Target, the F0F1 ATP synthase subunit delta from Campylobacter: MENIIARRYAKAIASRADINDFYQNLCILNSAFVLPKFKNIIESNEIKKERKMEFLDSFFDIKNSSFQNFLRLLIENSRLECIPQIVKELERQKDIKKKRF

Starting binder: SDEEEEIEKIELRIIILEKLIRILEQLMEFLKEQSKDDGEGDEEEEEDEDDMDEFKKLMKLVKKLLKRVEKKLKELEHQ

Modelled complex:
């Protein structure tokens, strides 16, 4: 079930002109998921959505408002935990395109 | 080229490691702020110090890895 949801997000990102920026930022977040305390914050229902957004904003360059809006969408839908699978789907899509050329 | 793709991957890894250092700093600050807000932080203070020590060790590891990856990039650029 998470794979289907992550594929939908990856599809939406793959059509964007700024996909490389999204991929880089998602890889950064993905690398942090190995930290149990980071994962707990991301997945907690006790932490307000605005607090989660504040936390994420504290280490990203906010100049990319499109990625900020994407993070808000994930937070509103409680989908931040899908980020590792979204990264996997983006990488799989890149590999498929590379093989076709 | 394969060399250009390898350089791009290494550059991405450097960016990720630099941001991970920043994330660890902000995670430590977030957890400190959360402990103060609880009001019963005295008994949790000992667990928080252990977590901070873990984060400091992780920070040192990430910085060490970053130096290693930067060295590899310099080697590839001098070929």
């Amino acid at each position: 079930m998470e794979n289907i949801i992550a594929r939908r997000y990856a599809k939406a990102i793959a059509s964007r002109a700024d996909i490389n920026d999204f991929y880089q930022n998602l890889c950064i977040l993905n690398s942090a998921f190995v930290l149990p305390k980071f994962k707990n914050i991301i997945e907690s229902n006790e932490i307000k959505k605005e607090r989660k957004m504040e936390f994420l904003d504290s280490f990203f360059d906010i100049k990319n408002s499109s990625f900020q809006n994407f993070l808000r969408l994930l937070i509103e839908n409680s989908r931040l935990e899908c980020i590792p699978q979204i990264v996997k789907e983006l990488e799989r899509q890149k590999d498929i395109k590379k093989k076709r050329f | 080229s394969d060399e250009e793709e390898e350089i791009e991957k290494i550059e991405l890894r450097i960016i990720i490691l630099e941001k991970l250092i920043r994330i660890l700093e902000q995670l430590m600050e977030f957890l400190k702020e959360q402990s103060k807000d609880d009001g019963e932080g005295d008994e949790e203070e000992e667990e928080d110090e252990d977590d901070m020590d873990e984060f400091k060790k992780l920070m040192k590891l990430v910085k060490k890895l970053l130096k290693r990856v930067e060295k590899k990039l310099k080697e590839l650029e001098h070929q």

All structures and binding effects described here are computed predictions, not measurements.

## Mutant 1: position 34

Q: Does changing the binder's Gln34 to Leu raise, lower or preserve predicted binding?

A: It raises it. Gln34, in the binder's first helix, only grazes the target's Ile47. Leu grazes both Ile47 and Arg51, while the binder's Glu33 loses its salt bridge to Arg51. A nonpolar side chain may suit Ile47 better, but such light contacts hardly explain the gain. This mutant becomes the parent sequence, the best design so far, on which further edits are made and judged.

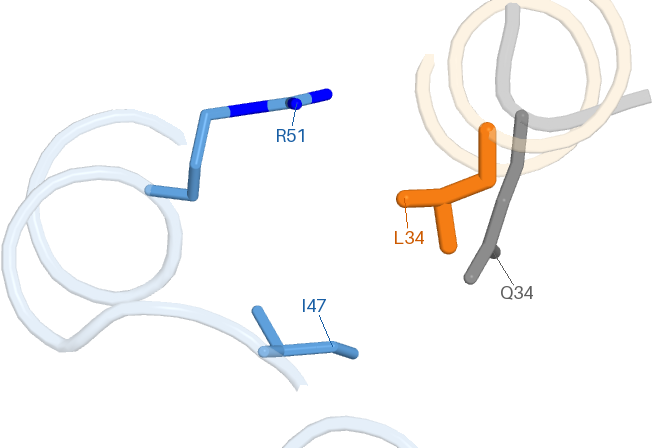
Gln34 to Leu beside the target's Ile47 and Arg51, with the old side chain gray, the new one orange and target residues blue. Dashes in these pictures mark polar contacts in a single prediction; the text goes by what most predictions agree on, which may be fewer bonds.

## Mutant 2: position 12

Q: Could Leu12 to Trp cost the binder some of its grip?

A: Yes, the predicted grip loosens sharply. Leu12, early in the first helix, rests against the target's Gln24. Trp reaches Cys27 as well, but the binder loses Glu5's salt bridge to target Lys98 and Ile15's contact with target Gln24. The bulky ring probably unsettles its neighbors. Leu12 stays.

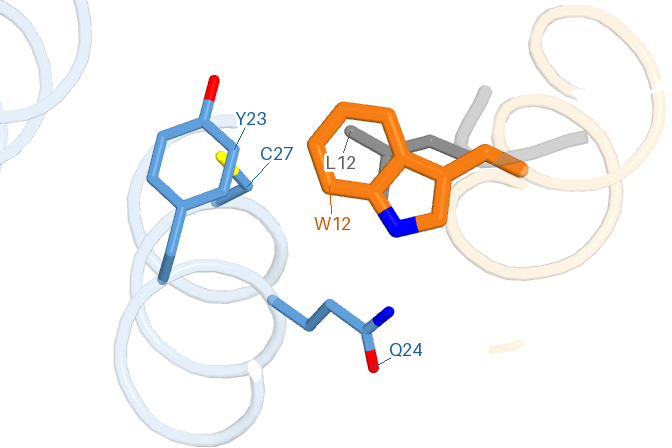
Leu12 to Trp, with the target's Tyr23, Gln24 and Cys27.

## Mutant 3: position 30

Q: Is it true that Phe30 to Met would leave binding unaffected?

A: No, predicted binding drops steeply. Phe30, late in the first helix, nestles among the target's Ile41, Ile47, Arg51 and Phe55. With Met, the binder cannot be placed reliably. A flexible chain may be a poor substitute for a flat ring in this largely nonpolar patch, and the edit is dropped.

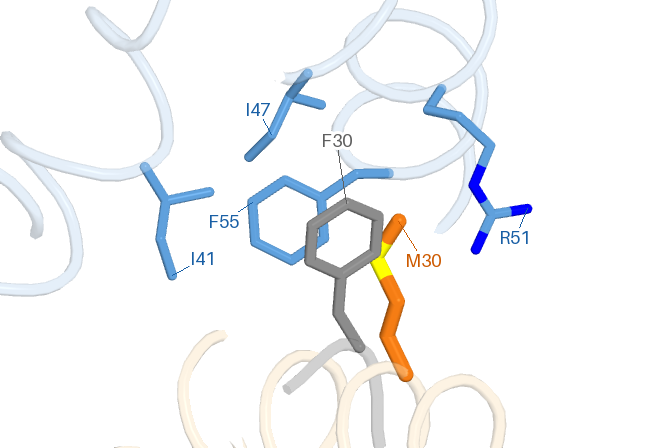
Phe30 to Met, with the target's Ile41, Ile47, Arg51 and Phe55.

## Mutant 4: position 12

Q: Is the Leu12 to Ile variant worth pursuing for binding?

A: No, it is predicted to bind far worse. Leu12's contact with the target's Gln24 gives way to an uncertain binding arrangement. Ile is the same size as Leu but branches nearer the backbone, so together with Trp it suggests that shape matters here. Leu is kept.

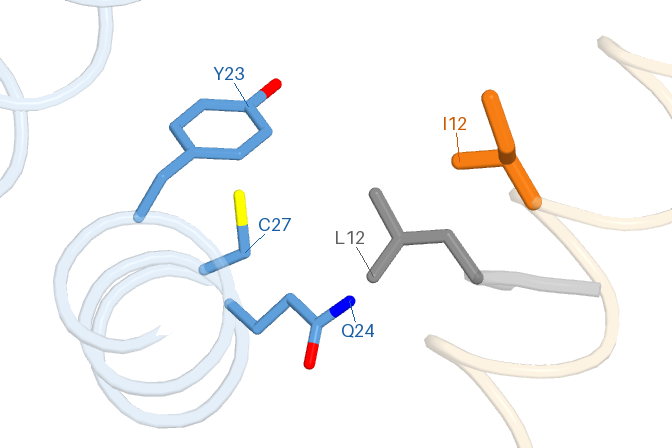
Leu12 to Ile, with the target's Tyr23, Gln24 and Cys27.

## Mutant 5: position 20

Q: Does Leu20 to Tyr strengthen, weaken or preserve binding?

A: It greatly weakens it in the model. Leu20, midway along the first helix, lies on the target's Ala32, and Tyr spreads onto Ser31 and Leu35 too. The target's Ile28 trades contact with the binder's Ile16 for Ile23. The wider contact does not explain the loss, though a large ring with a polar tip may fit awkwardly. The parent sequence stands.

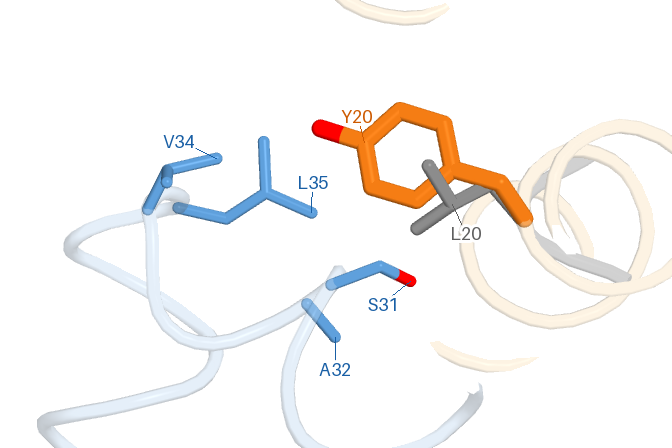
Leu20 to Tyr, with the target's Ser31, Ala32, Val34 and Leu35.

## Mutant 6: position 23

Q: Could Ile23 to Val loosen the binder's hold?

A: No, the computed hold stays about as before. Ile23, in the middle of the first helix, meets the target's Ala32, Phe38 and Phe59. The shorter Val gives up Ala32 but keeps both aromatic partners, which seem to matter more. With no gain, Ile remains.

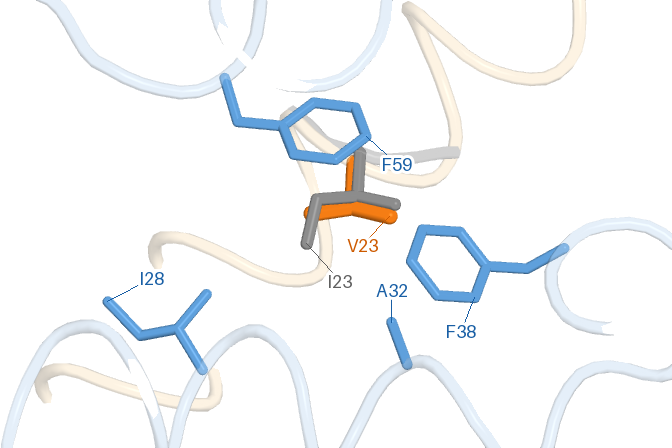
Ile23 to Val, with the target's Ile28, Ala32, Phe38 and Phe59.

## Mutant 7: position 26

Q: Is it true that Gln26 to Tyr would make no difference to binding?

A: No, binding is expected to fall a long way. Gln26, a helical turn beyond Ile23, hydrogen-bonds to the target's Ser58 and lies against Ser58 and Phe59. The Tyr mutant yields no trustworthy complex. Its rigid ring probably cannot put a polar group where the amide sat, and Gln is retained.

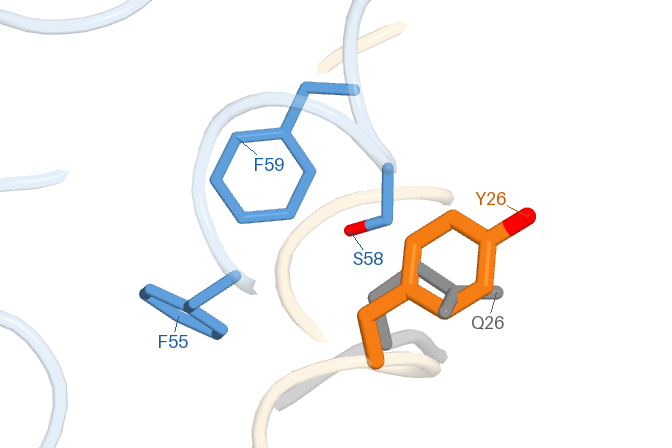
Gln26 to Tyr, with the target's Phe55, Ser58 and Phe59.

## Mutant 8: position 19

Q: Is the Lys19 to Gly variant worth pursuing?

A: Yes, it is predicted to bind far better. Lys19, in the first helix, leans on the target's Ile28, which Gly scarcely reaches. The binder's Ile15 takes up contact with Ile28 as Ile16 lets go, and Leu12 gains the target's Tyr23. The binder's Arg22 moves its hydrogen bond from the backbone of target Ser58 to that of Phe59.

Gly usually destabilizes a helix, but removing a long, charged chain from beside a nonpolar residue may let this one settle better. The mutant becomes the parent sequence, carrying Gly19 and Leu34.

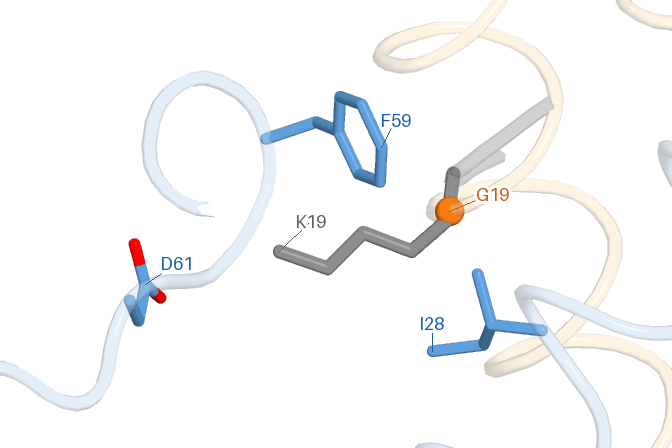
Lys19 to Gly, with the target's Ile28, Phe59 and Asp61.

## Mutant 9: position 23

Q: Does Ile23 to Ala raise, lower or preserve binding?

A: It lowers predicted binding drastically. In the current parent sequence, Ile23 touches the target's Ile28, Ala32, Phe38 and Phe59. With Ala, the binder's placement is in doubt. A lone methyl group probably cannot reach the aromatic rings that Val still touches, so the edit is discarded.

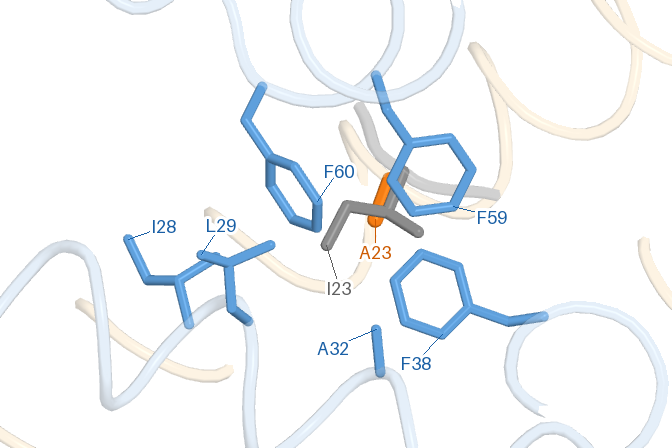
Ile23 to Ala, with the target's Ile28, Leu29, Ala32, Phe38, Phe59 and Phe60.

## Mutant 10: position 31

Q: Could Leu31 to Ile cost the binder some grip?

A: No, the modelled grip is about the same. Both side chains, late in the first helix, rest on the target's Lys37. A lysine's flexible hydrocarbon stem can plausibly adapt to either shape. Leu31 stays.

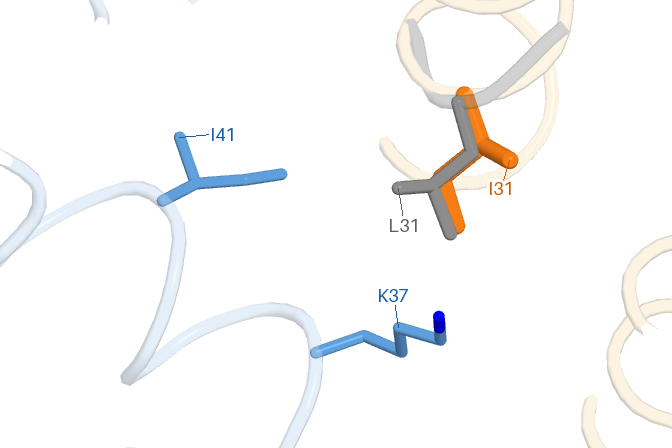
Leu31 to Ile, with the target's Lys37 and Ile41.

## Mutant 11: position 23

Q: Is it true that Ile23 to Val, now alongside Gly19, would leave binding unaffected?

A: Yes, predicted binding is essentially unaffected. Val loses the target's Ile28 and Ala32, and the binder's Ile15 also slips off Ile28. Contact with the target's Phe38 and Phe59 survives, again suggesting that these rings are the key partners. The parent sequence keeps Ile.

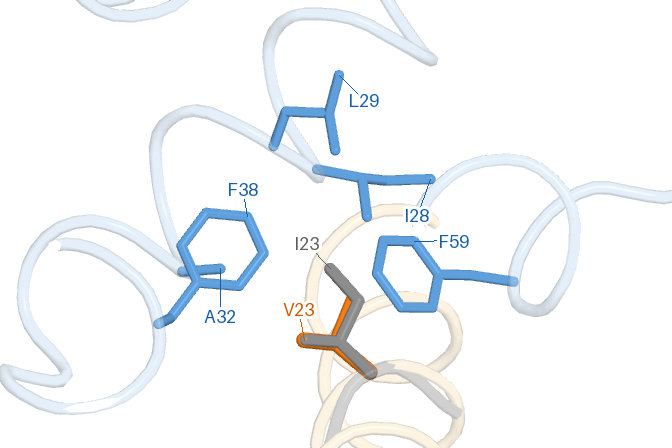
Ile23 to Val, with the target's Ile28, Leu29, Ala32, Phe38 and Phe59.

## Mutant 12: position 16

Q: Is the Ile16 to Gln variant worth taking further?

A: No, it is expected to bind worse. Gln preserves this first-helix position's contact with the target's Cys27, but the binder's Ile15 loses target Gln24. A polar amide is probably a poorer partner than Ile for the fairly nonpolar cysteine. Ile16 is retained.

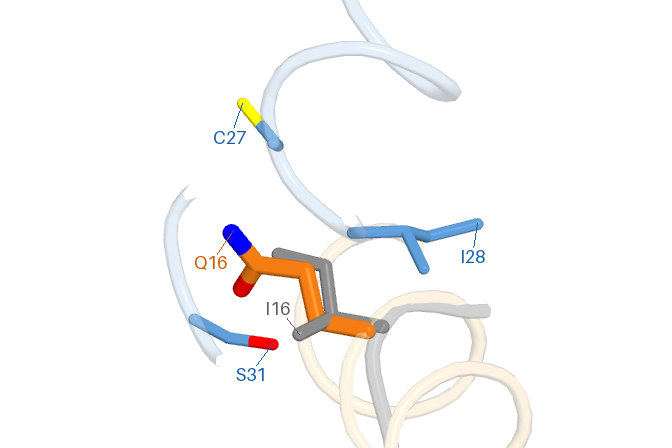
Ile16 to Gln, with the target's Cys27, Ile28 and Ser31.

## Mutant 13: position 30

Q: Does Phe30 to Ile improve, weaken or preserve binding?

A: It weakens it severely, by prediction. Phe fits against the target's Ile41, Ile47, Arg51 and Phe55, whereas Ile leaves the complex without a dependable structure. As with Met, being nonpolar appears insufficient, and Phe stays.

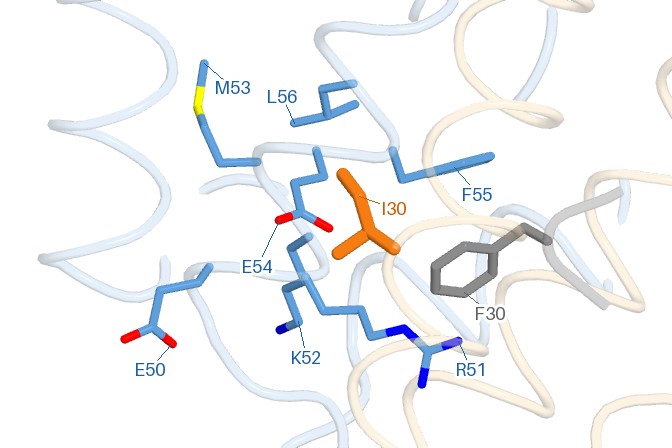
Phe30 to Ile, laid onto the parent sequence's pose, with the target's Glu50 through Leu56, including Arg51 and Phe55.

## Mutant 14: position 30

Q: Could Phe30 to Leu loosen the binder's grip?

A: Yes, the computed grip loosens greatly, and no convincing arrangement replaces Phe30's fit among the target's Ile41, Ile47, Arg51 and Phe55. Met, Ile and Leu are all smaller than Phe and lack its ring, so this patch may need bulk, aromatic character or both. The edit is set aside.

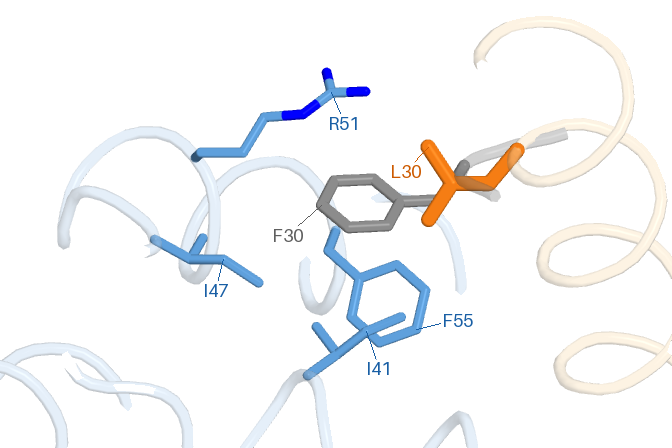
Phe30 to Leu, with the target's Ile41, Ile47, Arg51 and Phe55.

## Mutant 15: position 26

Q: Is it true that Gln26 to Trp would leave binding as it is?

A: No, predicted binding falls sharply, and how the mutant sits on the target is unclear. Like Tyr, Trp may be too bulky to reproduce Gln26's hydrogen bond to the target's Ser58 and its fit beside Phe59. Gln remains.

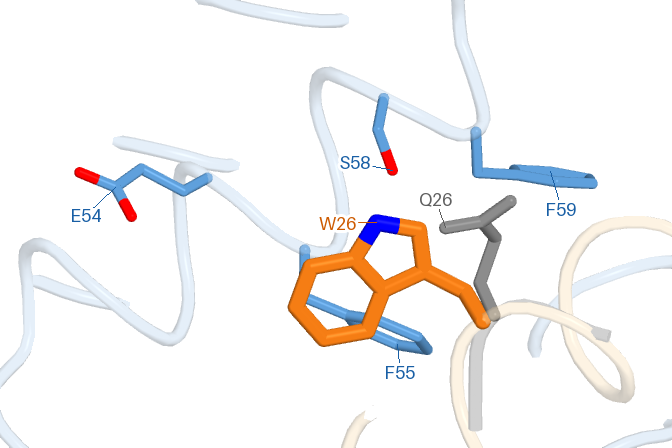
Gln26 to Trp, with the target's Glu54, Phe55, Ser58 and Phe59.

## Mutant 16: position 15

Q: Is the Ile15 to Ser variant worth pursuing?

A: Not for binding, which is predicted to be about unchanged. Ile15, in the first helix, touches the target's Gln24 and Ile28, and the small, polar Ser keeps only Gln24. The Ile28 contact apparently adds little from this position. The parent sequence is unaltered.

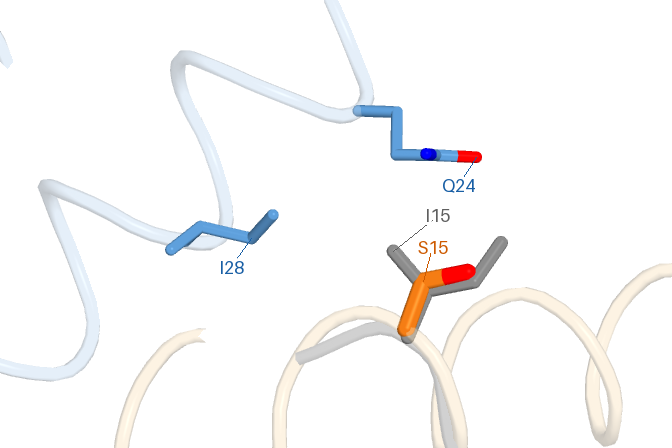
Ile15 to Ser, with the target's Gln24 and Ile28.

## Mutant 17: position 20

Q: Does Leu20 to Glu raise, lower or preserve binding?

A: It lowers it in the model. Leu20's contact with the target's Ala32 disappears, and Glu merely brushes Ile28 and Ser31, forming no salt bridge. Taken with Tyr, this suggests a preference for a medium-sized, wholly nonpolar side chain. Leu20 stays.

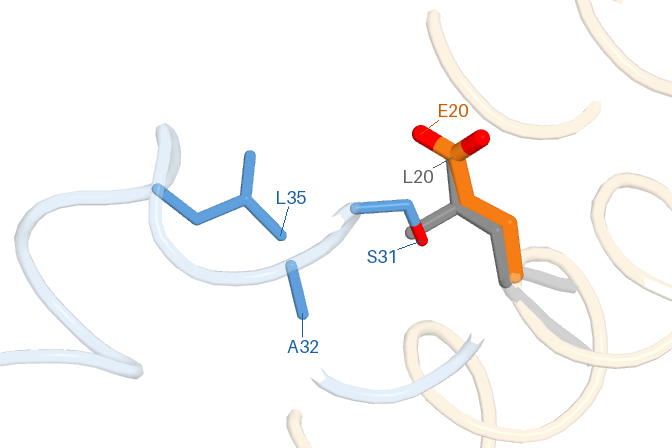
Leu20 to Glu, with the target's Ser31, Ala32 and Leu35.

## The best design

Mutant 8 is the best overall, combining Gln34 to Leu with Lys19 to Gly. It has a confidently modelled interface and is predicted to bind far better than the starting binder.

Final binder: SDEEEEIEKIELRIIILEGLIRILEQLMEFLKELSKDDGEGDEEEEEDEDDMDEFKKLMKLVKKLLKRVEKKLKELEHQ

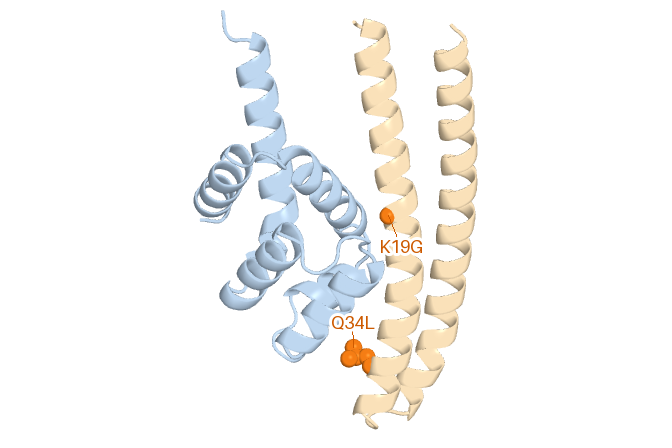
The whole final complex, with the target pale blue, the binder pale orange and the side chains that differ from the start as orange spheres.

## What the target wants

The predictions favor a helix with well-fitted, mostly nonpolar side chains. The binder's Phe30 supplies a ring for the target's Ile41, Ile47, Arg51 and Phe55, while Ile or Val at binder position 23 reaches target Phe38 and Phe59. The binder's Gln26 offers a hydrogen bond to target Ser58. Its Leu12, Ile16 and Leu20 are preferred against the target's Tyr23 and Gln24, Cys27, and Ala32, respectively. Gly at binder position 19 and Leu at 34 are favored despite little direct contact, while position 15 tolerates Ser and 31 tolerates Ile.

Other modelled contacts are untested by edits. The binder's Arg22 hydrogen-bonds to the backbone of target Phe59, and its Leu27 lies against target Lys37, Phe38 and Phe55. Binder Asp37 forms a salt bridge with target Arg51. From the second helix, binder Asp51 forms another with target Lys37, which the binder's own Phe55 also touches.

On the binder, the predictions argue against smaller, ringless replacements at 30, Ala at 23, large rings at 12, 20 or 26, Ile at 12, and polar Gln at 16 or charged Glu at 20.